Interviewer: What is the target?

Designer: It is a putative bacteriocin transport accessory protein from Streptococcus, possibly just one domain of it.

Interviewer: Here are the target and the starting design, a 68-residue minibinder.

Target: MSSFEESVAQFKEVTAKELSEKLANKEDLVAFIGRPTCPYCQRFVPKLANVIKEESIAVYYLNSGNLEDQSQIMALRNKYDVPTVPGLLVSKAGETKVVCDSSVTEPFISSFIKG

Starting design: QSLAIRIIARIIYKLLDKVDNRPGQTEEEKKLSPEEKERRLRRWKRNRPIYKIIAQILLKIYKILKNQ

Here is the predicted structure of the unmutated complex.
Amino acid sequence: MSSFEESVAQFKEVTAKELSEKLANKEDLVAFIGRPTCPYCQRFVPKLANVIKEESIAVYYLNSGNLEDQSQIMALRNKYDVPTVPGLLVSKAGETKVVCDSSVTEPFISSFIKG
Amino acid sequence: QSLAIRIIARIIYKLLDKVDNRPGQTEEEKKLSPEEKERRLRRWKRNRPIYKIIAQILLKIYKILKNQ
């Protein structure tokens, strides 16, 4: 089992429709947007998994490699300004913020989520 | 299991990578001059809408083939 697969097993996979509905309802959440075939996602995701495990944070996973869901994924990414993957999206108090940078550190990820 | 579907999917993934692979992230690229870094960034920004359109066209074909 790859490091990516081990990491995302800790997340809750959602469709773009499910995630879009949660964001439209202004739910507080953390979402990872990415795919297993992306090398930058493979670099990023283990760092995210370490942070959420130590801090007991629930994270949703939107698989941007799901070609059946791609039009809704593209619409979500456009609406919430997720220009590249990996994307880390945080919704708090009805406001969203995103970072799209595979080189961020675990302390940065923790600070970004807590915010 | 159609070979054509698998080939199209692989091409789509390569195009998505071109859209998602912002330049400047490799150690070799970090050593480039500021002028060369800017040129690569401009080319990527110019080309990524084109890669998006091609990927969207291939996604439509992919969906048609999968639904047969």

Where does the binder sit?

Designer: Mostly on target loops, around R35 to C38, S64 to E68, P83 to V85 and C100 to S103, with nearby helical residues such as Y40, Q70 and R77. The binder meets them with its first helix, the loop after it and its third helix. All structures and outcomes here are computed by a prediction model, and none is measured in an assay.

Interviewer: The first step is Y13N, in the binder's first helix. What happens?

Designer: Predicted binding is essentially unchanged, so the starting sequence remains the working design. Tyrosine lies against target G65 and L67 and hydrogen-bonds to the G65 backbone, whereas asparagine only grazes them. New hydrogen bonds from binder D17 to target T37 and binder Y62 to target E68 may compensate.

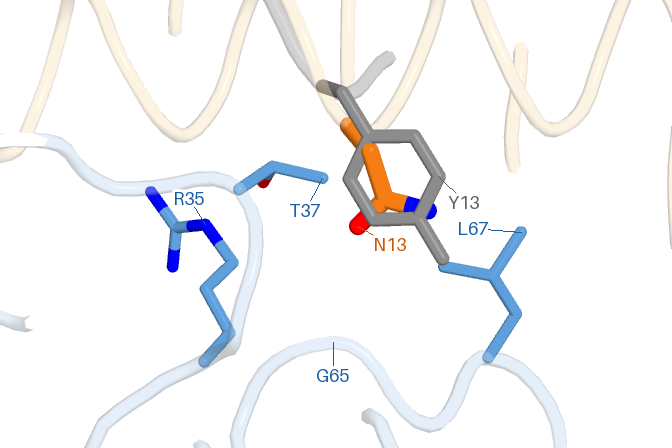
Y13N beside target R35, T37, G65 and L67, with the old side chain gray, the new one orange and target residues blue. The close-ups each come from a single predicted structure, whose polar contacts are dashed; the discussion ignores those that don't recur across predictions.

Interviewer: What about R48W, in the third helix?

Designer: It is disfavored by the calculation. Arginine hydrogen-bonds to the backbone of target P83, while tryptophan hardly reaches that residue. A long, flexible donor probably suits this spot better than a rigid ring.

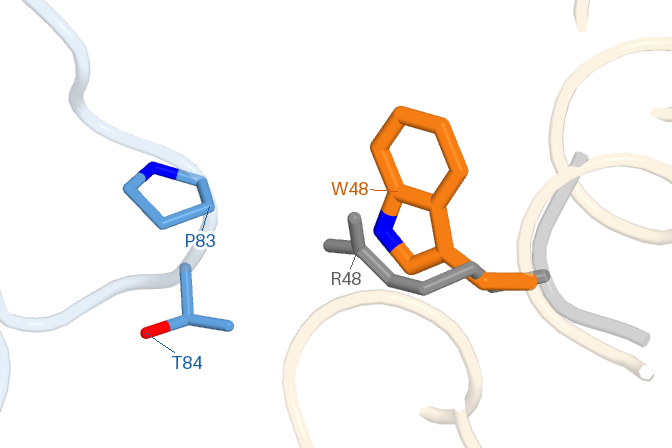
R48W near target P83 and T84.

Interviewer: And L59Y, further along that helix?

Designer: It scores level with the working design and is not kept. Both side chains rest on target L67 and Q70. Tyrosine adds a hydrogen bond to the L67 backbone, with no evident benefit.

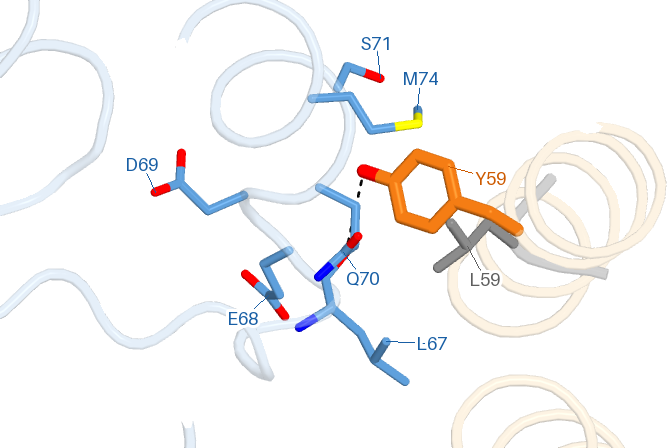
L59Y among target L67, Q70 and neighboring residues.

Interviewer: How does R48M fare?

Designer: It is predicted to impair binding. Methionine is flexible but cannot donate the hydrogen bond to target P83, and it finds no lasting contact, although binder K30 gains a hydrogen bond to target S103. Both replacements lose the P83 bond, which suggests that it matters.

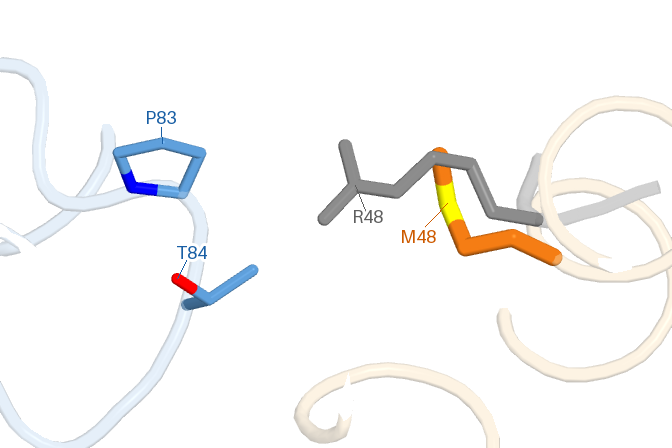
R48M near target P83 and T84.

Interviewer: What does N21M do in the loop after the first helix?

Designer: It is predicted to improve binding and joins the working design. Asparagine rests only against target Y40, while methionine spreads across C38, P39 and Y40, a largely nonpolar patch that plausibly suits a longer, greasier side chain. Binder D20 also settles against target R35 and gains a backbone-to-backbone hydrogen bond with V85.

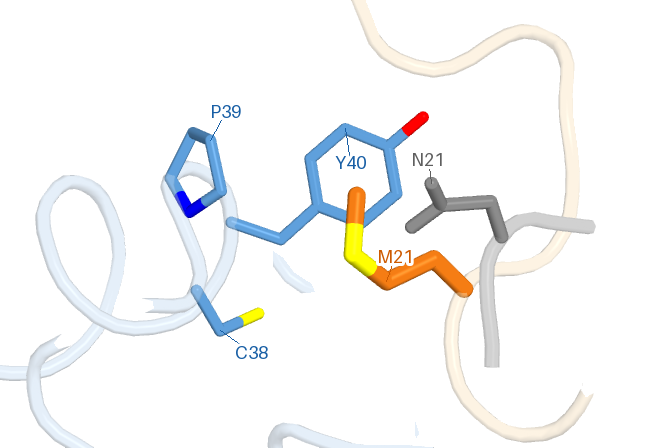
N21M beside target C38, P39 and Y40.

Interviewer: And L16V, in the first helix?

Designer: That variant is predicted to bind much more weakly. With leucine, this position has a backbone-mediated hydrogen bond to target R35, but with valine only a faint contact remains. Binder R22 also loses its hydrogen bond to the target C100 backbone. Valine is shorter and less comfortable in helices, so it may disturb how this stretch sits.

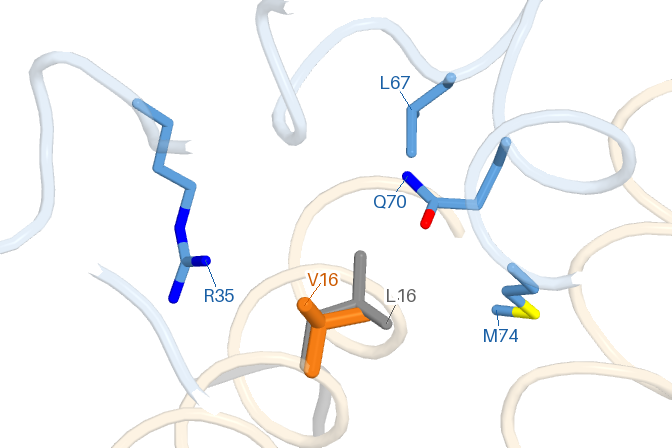
L16V with target R35, L67, Q70 and M74.

Interviewer: What about L16M?

Designer: The calculation strongly favors it, and the working design now carries N21M+L16M. Methionine preserves the hydrogen bond to target R35 and also packs against that residue. Arginine has a nonpolar stretch beneath its charged tip, which a long, unbranched side chain may fit better than leucine or valine.

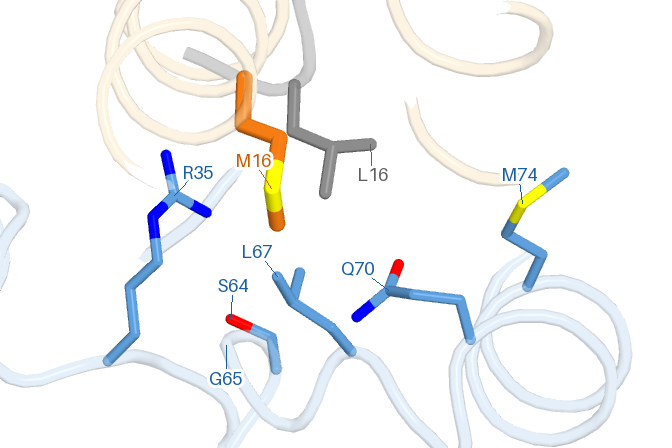
L16M with target R35, G65, L67 and nearby residues.

Interviewer: How does R22H, in the loop, compare?

Designer: It scores far below the working design. A backbone-mediated hydrogen bond to target Y40 survives, but the bond to the C100 backbone disappears. Histidine is probably too short to bridge that gap.

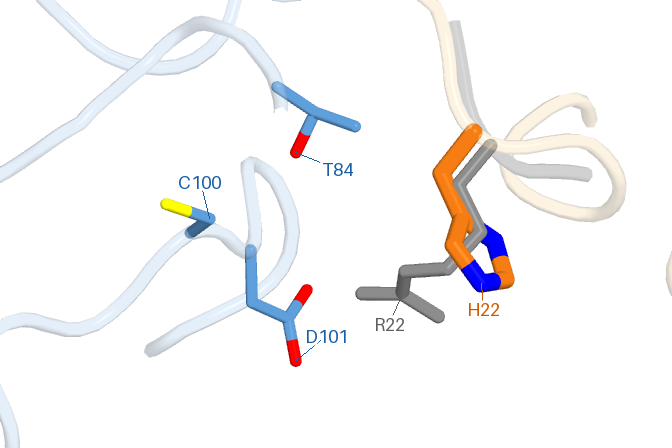
R22H near target T84, C100 and D101.

Interviewer: What happens with D20S, in the first helix?

Designer: It is predicted to impair binding severely. Aspartate forms salt bridges with target R35 and R77 and nestles against R35 and V85. With serine, the model cannot place the binder reliably, so the new contacts are unknown. Losing the negative charge between those arginines is a likely cause.

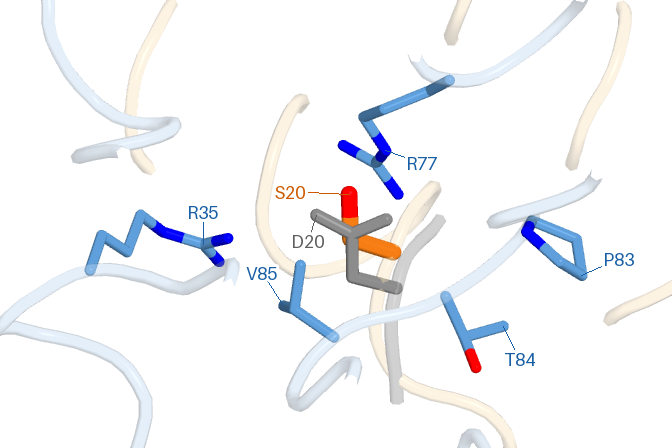
D20S with target R35, R77 and V85.

Interviewer: And D17G, one helical turn earlier?

Designer: It is disfavored by the calculation. The salt bridge to target R35 goes, as does binder M16's hydrogen bond to R35, and binder D20 trades packing on target V85 for R77. Glycine removes a charge and tends to loosen helices, and either could contribute.

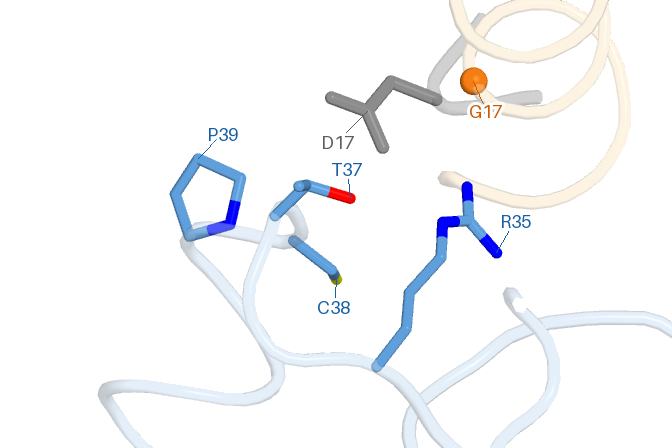
D17G near target R35, T37, C38 and P39.

Interviewer: What does Y13T do?

Designer: This variant is predicted to bind more weakly. Threonine leans on target T37, giving up tyrosine's hydrogen bond to G65 and its packing on G65 and L67. Binder M16 picks up contacts with target L67 and Q70, apparently without making up the loss.

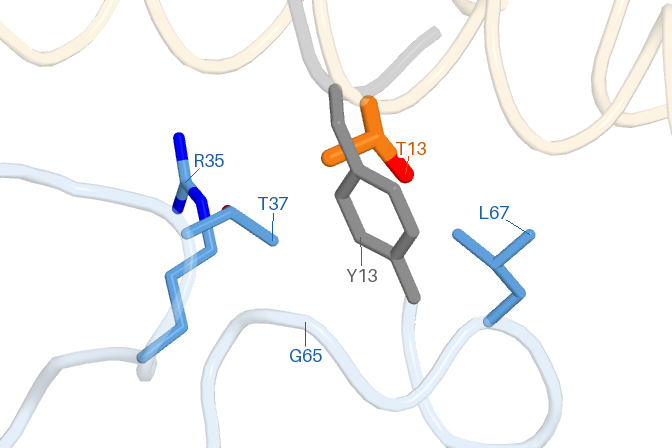
Y13T beside target R35, T37, G65 and L67.

Interviewer: And E29Q, in the second helix?

Designer: The calculation is about neutral, and the mutation is not adopted. Either side chain merely brushes target Y40, so the charge here seems unimportant. A salt bridge appears between binder K66 and target E68 without shifting the outcome.

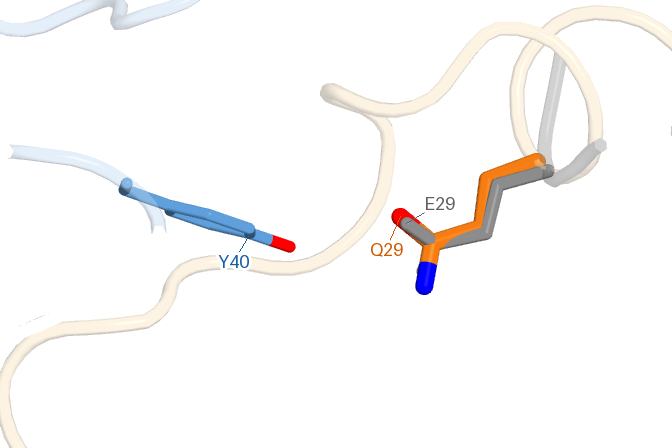
E29Q near target Y40.

Interviewer: How about Y13K?

Designer: It is strongly disfavored by the calculation. Lysine still touches target L67 but loses both the packing and the hydrogen bond at G65, while binder Q56 gains contact with target M74. A positive charge near target R35 may also be unwelcome.

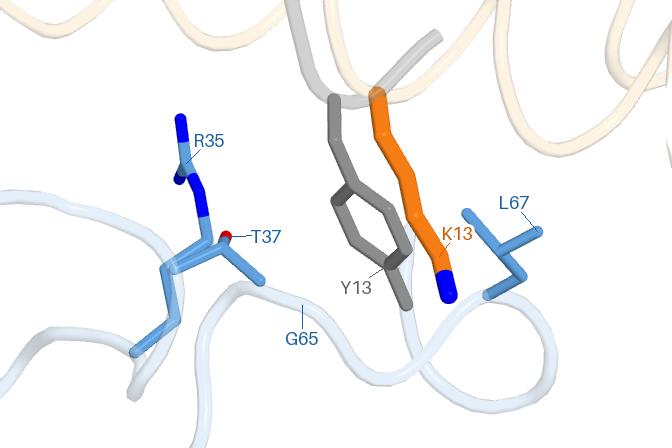
Y13K beside target R35, T37, G65 and L67.

Interviewer: And Y13A?

Designer: It scores well below the working design. Alanine holds no stable contact with the target, and a new hydrogen bond from binder K63 to target S71 does not rescue it. Tyrosine's contacts thus seem valuable unless offset elsewhere, as they may be with Y13N. That neutral result comes from the starting sequence, though, and might not hold alongside the methionines.

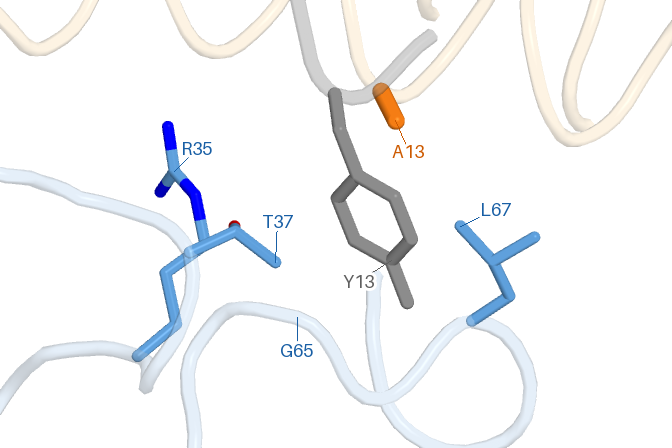
Y13A beside target R35, T37, G65 and L67.

Interviewer: What does D20E change?

Designer: It is predicted to impair binding. Glutamate retains the salt bridges to target R35 and R77 and the contact with V85, but no longer packs against R35, and binder M21 slips off target C38. Set beside serine, this suggests that both charge and length count.

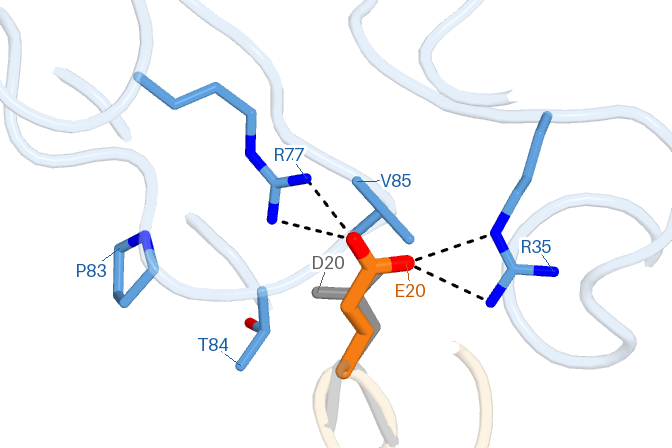
D20E with target R35, R77 and V85.

Interviewer: And P23Q, in the loop?

Designer: The variant is predicted to bind far more weakly. Proline only skims target Y40 and glutamine makes no consistent contact, so direct contacts explain little. Binder R22 loses its bond to the target C100 backbone, despite new packing of binder T26 on target Y40 and binder Q56 on target M74. Proline's rigidity may hold the loop in shape for R22.

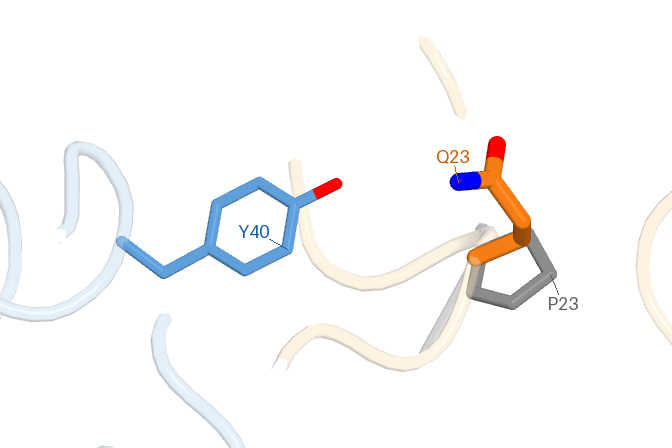
P23Q near target Y40.

Interviewer: Which design comes out best overall?

Designer: The one carrying N21M+L16M. It scores far above the start, and its interface is modelled with confidence.

Final design: QSLAIRIIARIIYKLMDKVDMRPGQTEEEKKLSPEEKERRLRRWKRNRPIYKIIAQILLKIYKILKNQ

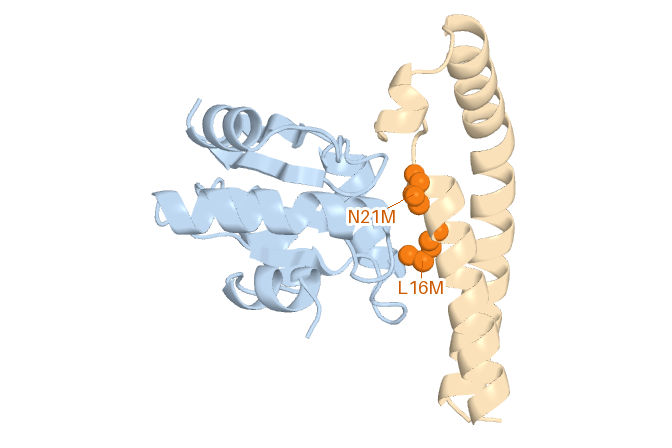
The final complex, with the target pale blue, the binder pale orange and the side chains that differ from the start as orange spheres.

Interviewer: So what does this target want from a binder?

Designer: The predictions favor an interface built around target R35. Binder D17 and D20 supply negative charges, with D20 also reaching target R77 and aspartate preferred there over glutamate. Flexible nonpolar side chains suit the adjoining surfaces: methionine at binder position 16 against target R35, and at 21 across target C38, P39 and Y40.

They also favor long hydrogen-bond donors that reach the target's backbone: binder R22 to C100, R48 to P83 and Y13 to G65. Proline at binder position 23 appears to support the loop, while positions 29 and 59 tolerate the mutations tried.

The calculations argue against removing either aspartate, replacing those arginines, or placing valine at 16, glutamine at 23, or alanine, lysine or threonine at 13. An extra hydrogen bond alone, as with L59Y, need not improve predicted binding.